The target is a TfoX/Sxy family protein from Ottowia beijingensis, or possibly one domain of it. Its site is largely helical, bordered by loops and rich in both acidic and basic side chains.

Target sequence: MTSPLSLLDRIRQRLADVPQVVEKKMFGATAFLVNDKMCINAIERELMVRIDPAQHDELAAREGCSTVVMNGKPYRGYIDVDGAVLETDAALEEWVRRALAYNEKAPVSRKRRKD

The binder is an antibody Fv, which starts as: VH: QVQLVQSGAEVKKPGSSVKVSCKASGYTITSYLTHWVRQAPGQGLEWIGYINPGSGYTEYNQKFKDKATITADESTNTAYMELSSLRSEDTAVYYCARVFLGTGYWGQGTLVTVSS VL: DIQMTQSPSTLSASVGDRVTITCSASSSVSFLHWYQQKPGKAPKLLIYTASKLKSGVPARFSGSGSGTEFTLTISSLQPDDFATYYCHQYSGTIDTFGQGTKVEVK

Here is the predicted structure of the unmutated complex.
Amino acid sequence: MTSPLSLLDRIRQRLADVPQVVEKKMFGATAFLVNDKMCINAIERELMVRIDPAQHDELAAREGCSTVVMNGKPYRGYIDVDGAVLETDAALEEWVRRALAYNEKAPVSRKRRKD
Amino acid sequence: QVQLVQSGAEVKKPGSSVKVSCKASGYTITSYLTHWVRQAPGQGLEWIGYINPGSGYTEYNQKFKDKATITADESTNTAYMELSSLRSEDTAVYYCARVFLGTGYWGQGTLVTVSS
Amino acid sequence: DIQMTQSPSTLSASVGDRVTITCSASSSVSFLHWYQQKPGKAPKLLIYTASKLKSGVPARFSGSGSGTEFTLTISSLQPDDFATYYCHQYSGTIDTFGQGTKVEVK
Repeated sequence: MTSPLSLLDRIRQRLADVPQVVEKKMFGATAFLVNDKMCINAIERELMVRIDPAQHDELAAREGCSTVVMNGKPYRGYIDVDGAVLETDAALEEWVRRALAYNEKAPVSRKRRKD
Repeated sequence: QVQLVQSGAEVKKPGSSVKVSCKASGYTITSYLTHWVRQAPGQGLEWIGYINPGSGYTEYNQKFKDKATITADESTNTAYMELSSLRSEDTAVYYCARVFLGTGYWGQGTLVTVSS
Repeated sequence: DIQMTQSPSTLSASVGDRVTITCSASSSVSFLHWYQQKPGKAPKLLIYTASKLKSGVPARFSGSGSGTEFTLTISSLQPDDFATYYCHQYSGTIDTFGQGTKVEVK
């Protein structure tokens, strides 16, 4: 009998073909960076996904989804996705696909930009 | 061992509908998105939409939003696409596909011919 | 809504030629793929993520590019390579194919 794959391992499988993935461990979370930009952040059994802000309102309204709020401030383009709606790998692939699609357009989130 | 087997060719009259099936083997359809793509005679590939078979959620190319309805049946491991209000310009080969990054599995295609 | 434009639309070539096909996107794409299609057959994946060769695809095929400009190259054309080639990108909402490039016998 094999144990079910962890959310982290399921994400790794879906990103296996992506050439520039870096994992950064943080307190309680693992961030997956693609092209040096935050793409998906895994927190226990939930995801924070960076998606096209033009799709934000539609995606945030879905079951198990909400706008990311940090220090009382909502972040457009960032969706929290409850693990309960990620139980099938197709559901996870759908979110990974959205995050990857936006990644090239996404601004670099590092504060060390040079002019 | 991954296979997508589609239903056979159809000849339809204008105004009717058709439902094309796509049976997956070698994997469980709830593990991957299923896409539909069409190719009119002598033309290129056009993406129609996809389904998440576990939730039933669908996305469509705007061009096909009022033409195509994509569904799935987990118990038979089969995806479906229904085309409504058929017109002669809907004559095409219709493919189902499981595509994501380095993965590209395609059904054999289903020719739908719409003629009076 | 990303538009994909391939060039050329048709290319006449001989066995042994170096063949280059380009794909231009209307805005930056994260990942671009190349498919080969022969008449009456489903498309076949050749190159994914711009430059990675699908298993079983001959080494004469290569891909390059990033952002909005991508290239498929066949280093020495073989008889089996006369076909139509499509670039493909996907988004969280929409997949887009280029219009195709037919490579035919000179």

Numbering is sequential along each chain rather than by an antibody scheme. Binder residues are marked VH or VL, and unmarked residues belong to the target. All structures and binding effects described here are computed predictions, not measurements.

## Trial 1

VL Asp95, in CDR-L3, forms a salt bridge with target Arg97 and is swapped to Ser. Predicted affinity falls sharply, and the variant has no reliable binding pose. The likely cause is that short, neutral serine cannot replace the charge pairing. The starting design remains the current lead.

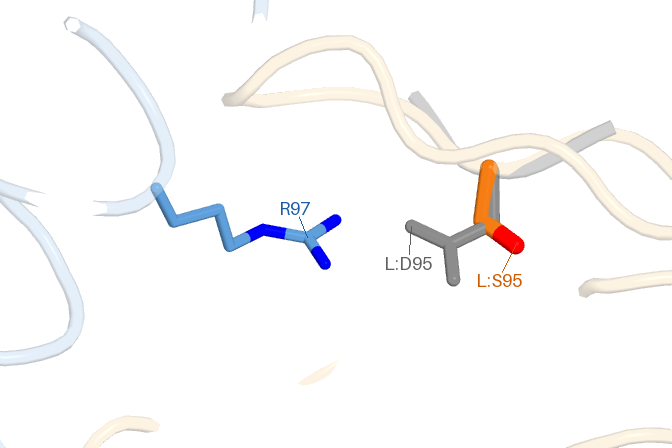
VL Asp95 to Ser is overlaid on the earlier pose, with the old side chain gray, the new one orange and target Arg97 blue. The close-ups each come from a single predicted structure, whose polar contacts are dashed; the text follows the consensus of the predictions, so the two can differ.

## Trial 2

VH Leu33 to Gly is paired with VL Val29 to Ser. The leucine rests against target Ala90 and Glu94, while the valine only grazes Glu104. The pair is computed to be strongly unfavorable and is dropped. No clear pose emerges, plausibly because glycine leaves a gap against the helix, although either swap could contribute.

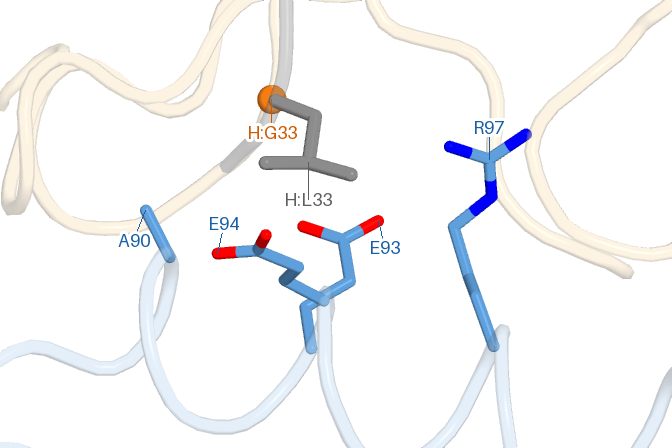
VH Leu33 to Gly is shown with target Ala90, Glu93, Glu94 and Arg97.

## Trial 3

VL Asp95, the partner of target Arg97, is swapped to Gln. This is predicted to destabilize the complex greatly, so the current lead stands. The binder's placement becomes uncertain. Glutamine is longer than serine and can hydrogen bond, yet it also fails, suggesting that the negative charge matters here.

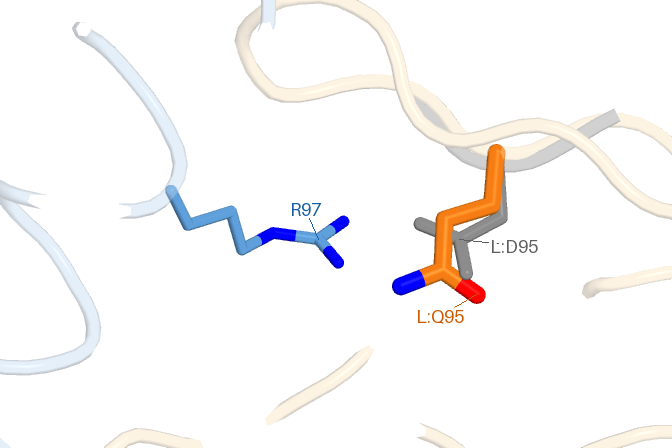
VL Asp95 to Gln is overlaid on the earlier pose beside target Arg97.

## Trial 4

VH Tyr32 to Lys accompanies VH Leu101 to Ser. The tyrosine brushes target Arg14, Ala90 and Glu93, and the leucine lies against Asp17. Predicted affinity falls steeply, and neither swap is kept. With no dependable pose, lost leucine packing and repulsion between lysine and Arg14 are only possible explanations.

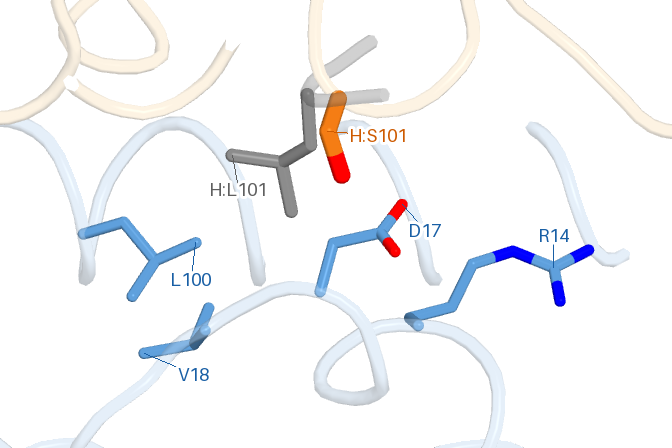
VH Leu101 to Ser is overlaid on the earlier pose near target Arg14, Asp17, Val18 and Leu100.

## Trial 5

VH Ser31 to Asp is combined with VH Asn52 to Asp. The serine makes a backbone-to-backbone hydrogen bond with target Ala90, while the asparagine contacts Ala90 and hydrogen bonds to Glu94. The pair is computed to be favorable, and this variant becomes the current lead.

VH Asp31 keeps the backbone bond despite sitting near the like-charged Asp89. VH Asp52 lies against Ala90 and Ala91 but no longer bonds to Glu94. Elsewhere, VH Leu33 gains a backbone hydrogen bond to Glu93, and VH Glu59 moves its salt bridge from Arg62 to Arg98, approaching acidic Glu94. Neither aspartate's contacts explain the gain, which may come from this wider adjustment.

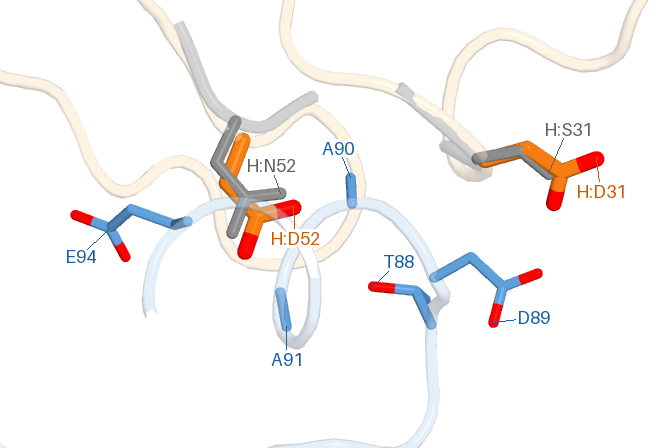
VH Ser31 to Asp and VH Asn52 to Asp are shown with target Asp89, Ala90, Ala91 and Glu94.

## Trial 6

The swaps are VH Asp52 to Tyr and VL Ser28 to Trp. The aspartate sits against target Ala90 and Ala91, and the serine skims Glu104 and Lys105. Predicted affinity falls far below that of the current lead, which is retained. No settled pose is found, and one or both rings may be too bulky to fit.

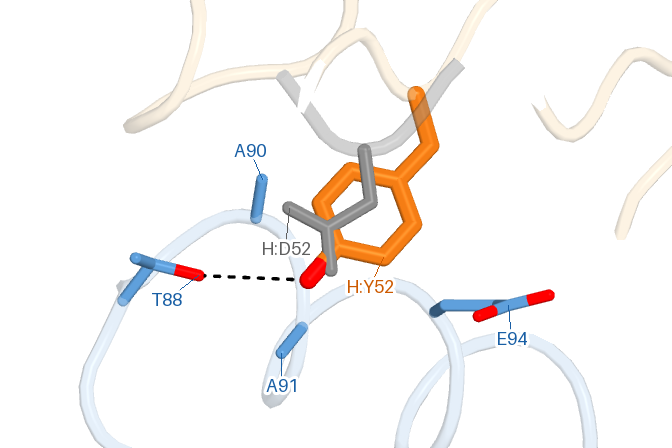
VH Asp52 to Tyr is shown with target Thr88, Ala90, Ala91 and Glu94.

## Trial 7

VH Tyr32 to Val comes with VL Gly92 to Leu. The tyrosine lightly contacts target Ala90 and Glu93, and the glycine backbone hydrogen bonds to Arg98. The combination is predicted to destabilize the complex severely and is discarded. The pose is unresolved. Leucine may disfavor a loop shape that glycine allows, though its effect is not isolated.

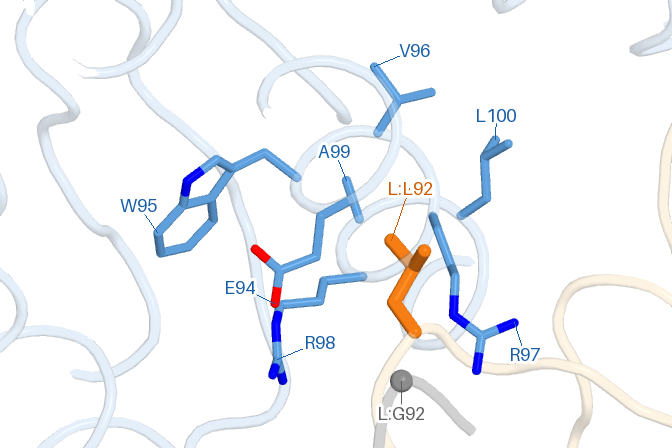
VL Gly92 to Leu is overlaid on the earlier pose along target Glu94 through Leu100.

## Trial 8

VH Tyr32 to Pro is joined by VH Phe100 to Val. The tyrosine grazes target Ala90 and Glu93, whereas the CDR-H3 phenylalanine nestles among Arg14, Glu93, Arg97 and Leu100. The result is computed to be highly unfavorable, leaving the current lead in place. No reliable pose remains. Valine probably cannot fill the ring's space, and proline may distort CDR-H1.

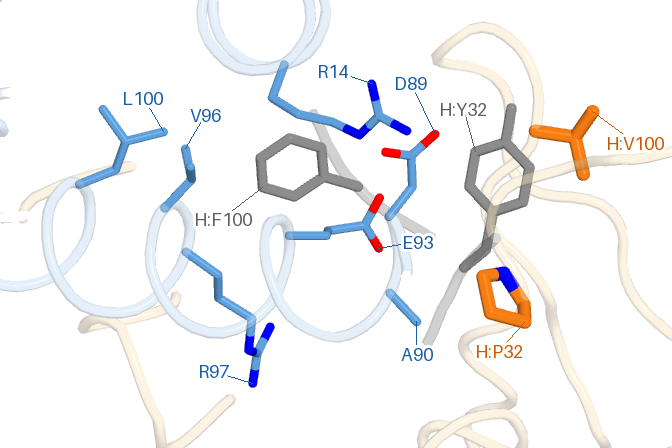
VH Phe100 to Val and VH Tyr32 to Pro are overlaid on the earlier pose near target Arg14, Ala90, Glu93, Arg97 and Leu100.

## Trial 9

VH Asp31 to Gly is tested with VL Ser91 to Asp. VH Asp31 bonds to the target Ala90 backbone near Asp89, and the serine just reaches Gln55 and Ala101. Predicted affinity falls sharply, and both swaps are set aside. The binder cannot be placed with confidence. Glycine might loosen CDR-H1, or the added charge might be costly to bury.

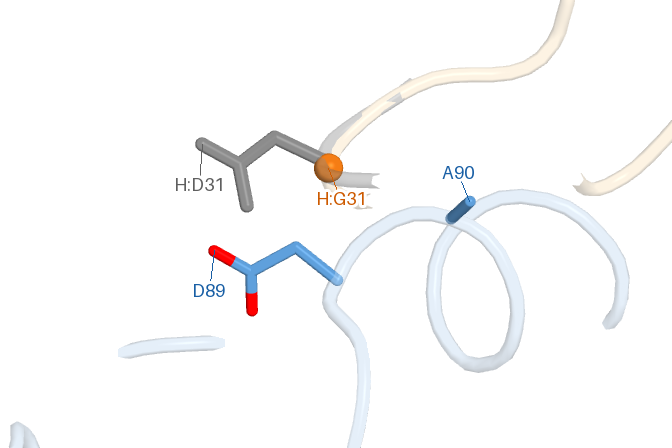
VH Asp31 to Gly is overlaid on the earlier pose beside target Asp89 and Ala90.

## Trial 10

VH Tyr50 to Arg replaces a CDR-H2 residue that hydrogen bonds to target Glu94 and Arg98 and lies against Glu94 and Arg97. Predicted affinity is essentially unchanged, so the current lead keeps tyrosine.

The arginine forms a salt bridge with Glu94 but sits near positive Arg97 and Arg98. VH Glu59 regains its bridge to Arg62 and moves clear of Glu94, while VH Leu33 loses its bond to Glu93. Gains and losses appear to cancel on this mixed-charge surface.

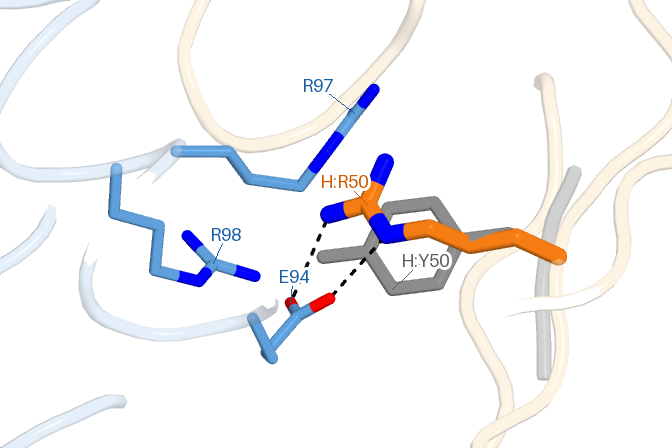
VH Tyr50 to Arg is shown with target Glu94, Arg97 and Arg98.

## Trial 11

VL Tyr90 to Phe removes the hydroxyl from a CDR-L3 ring that contacts target Arg97 and Ala101. The swap is predicted to stabilize the complex and joins the two VH aspartates in the current lead.

The ring now rests on Arg97 and Leu100. VL Ser28 and VL Ser30 gain hydrogen bonds to Glu104, the latter giving up its bond to the Leu100 backbone. VH Tyr57 trades contact with Glu94 for a bond to the Glu63 backbone, and VH Glu59 no longer crowds Glu94. The less polar ring may suit Leu100 better and let the surrounding loops settle.

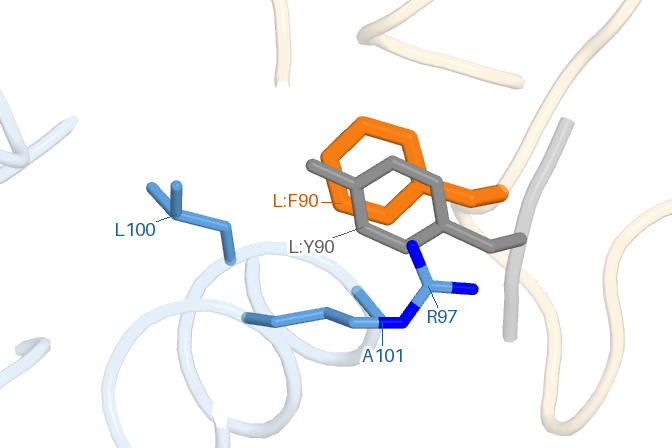
VL Tyr90 to Phe is shown with target Arg97, Leu100 and Ala101.

## Trial 12

VL Ser91, now in light contact with target Ala101, Tyr102 and Lys105, is swapped to Lys. The change is computed to be very unfavorable and is not adopted. No trustworthy pose results. Repulsion from Lys105 is possible, but aspartate here was also part of a losing pair, so the position may simply need a small, neutral residue.

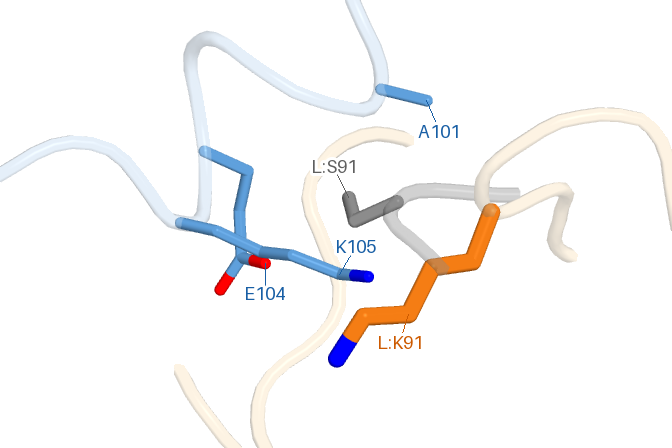
VL Ser91 to Lys is shown with target Ala101, Glu104 and Lys105.

## Trial 13

VH Asp52 to Leu is paired with VL Lys52 to Ile. The aspartate contacts target Ala90 and Ala91 near Glu94, and the lysine has no consistent partner. Predicted affinity falls, and the current lead holds.

Leucine keeps the alanine contacts and removes a like-charge pairing, while isoleucine merely brushes Asp17. These contacts do not explain the loss.

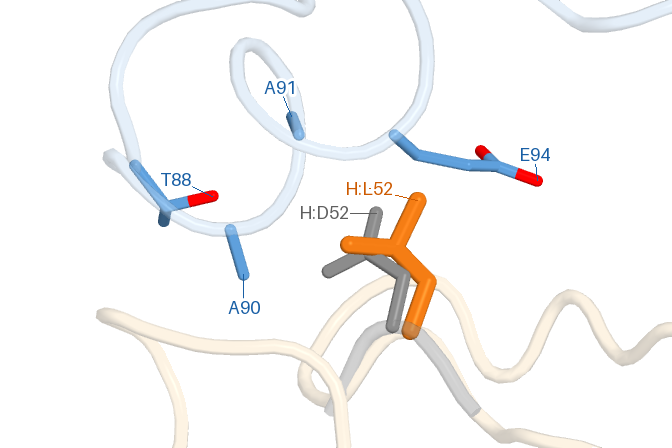
VH Asp52 to Leu is shown with target Thr88, Ala90, Ala91 and Glu94.

## Trial 14

VH Thr30 to His accompanies VH Phe100 to Lys. The threonine contacts target Thr88 and shares a backbone hydrogen bond with Ala90, and the phenylalanine sits among Arg14, Glu93, Arg97 and Leu100. The swaps are predicted to destabilize the complex greatly and are rejected. The pose is undefined. Replacing a ring with a positive charge between arginines is a likely contributor.

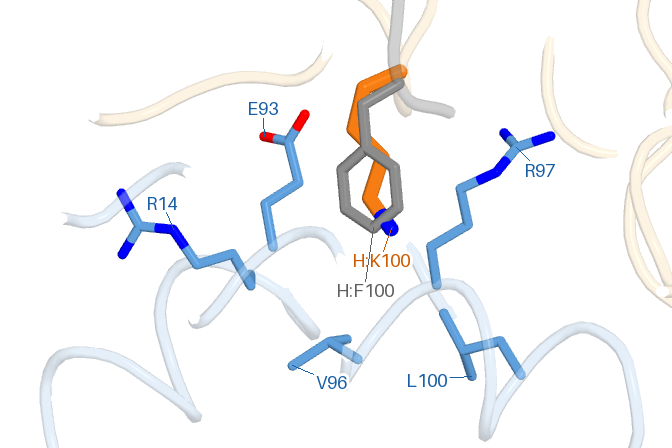
VH Phe100 to Lys is overlaid on the earlier pose near target Arg14, Glu93, Arg97 and Leu100.

## Trial 15

VH Thr30 to Val is combined with VH Gly102 to Asp. The threonine engages target Thr88 and Ala90, and the glycine backbone hydrogen bonds to Asp17. Predicted affinity falls by a wide margin, so the current lead is unchanged. No convincing pose is obtained. The new aspartate may crowd or repel Asp17, although losing the threonine hydroxyl could also matter.

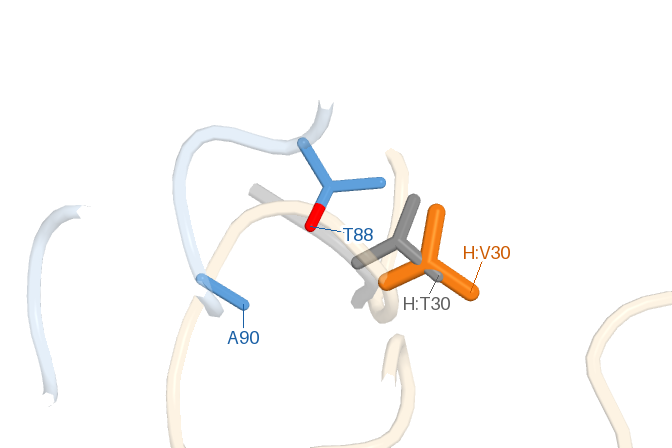
VH Thr30 to Val is shown with target Thr88 and Ala90.

## Trial 16

The swaps are VH Gly102 to Tyr and VL Val29 to Lys. The glycine bonds to target Asp17, and the valine skims Glu104. Together they are computed to be strongly unfavorable, and neither is carried forward. Placement is again uncertain. There may be little room for any side chain at VH Gly102, but neither swap there is tested alone.

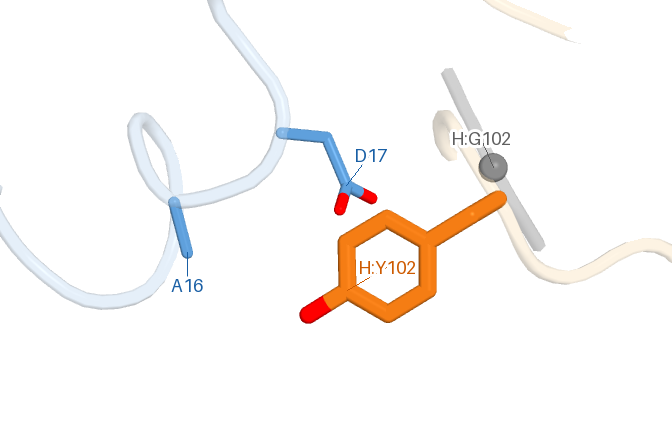
VH Gly102 to Tyr is overlaid on the earlier pose beside target Ala16 and Asp17.

## Trial 17

VH Thr30 to Phe comes with VL Phe90 to Glu. The threonine engages target Thr88 and Ala90, and VL Phe90 rests on Arg97 and Leu100. Predicted affinity falls steeply, and the current lead stays.

VL Glu90 forms a salt bridge with Arg97 but loses Leu100, and VH Phe30 only grazes Asp89. The binder shifts: VH Asp31 leaves Asp89 and Ala90 for Leu5 and Arg14, VH Tyr32 meets Gln13, and VH Leu33 loses its bond to Glu93. The new bridge apparently cannot offset the lost ring packing and displaced CDR-H1.

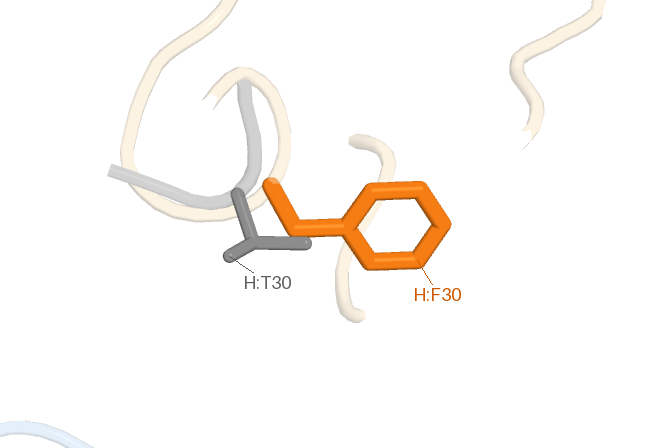
VH Thr30 to Phe is shown with the old binder overlaid on the new pose and no target residue close enough to draw.

## The resulting design

The best design is that of trial 11, carrying VH Ser31 to Asp, VH Asn52 to Asp and VL Tyr90 to Phe. Its predicted affinity is far above that of the start, and its interface is modelled with confidence.

Final sequence: VH: QVQLVQSGAEVKKPGSSVKVSCKASGYTITDYLTHWVRQAPGQGLEWIGYIDPGSGYTEYNQKFKDKATITADESTNTAYMELSSLRSEDTAVYYCARVFLGTGYWGQGTLVTVSS VL: DIQMTQSPSTLSASVGDRVTITCSASSSVSFLHWYQQKPGKAPKLLIYTASKLKSGVPARFSGSGSGTEFTLTISSLQPDDFATYYCHQFSGTIDTFGQGTKVEVK

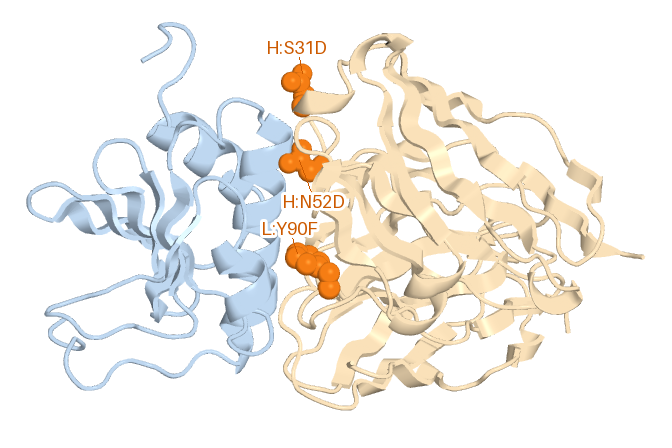
The whole final complex shows the target in pale blue, the binder in pale orange and the changed side chains as orange spheres.

## What the target wants

The predictions favor a binder that surrounds target Arg97 with a negative charge at VL Asp95 and aromatic rings at VL Phe90 and VH Phe100. Single swaps give the firmest guidance: aspartate over neutral residues at VL 95, phenylalanine over tyrosine at VL 90, and serine over lysine at VL 91. VH 50 accepts either tyrosine or arginine.

Paired swaps give more tentative support to VH Phe100 and to VH Thr30, VH Asp31, VH Leu33 and VH Asp52 along target Thr88 through Glu94. They also point to keeping hydrophobic VH Leu101 against Asp17, and glycine at VH 102 and VL 92, where backbone contacts are seen.

The predictions argue against shrinking packed hydrophobic side chains or adding bulk where the loops approach the target closely. A new salt bridge is not enough on this surface when it comes with like-charge neighbors or lost packing.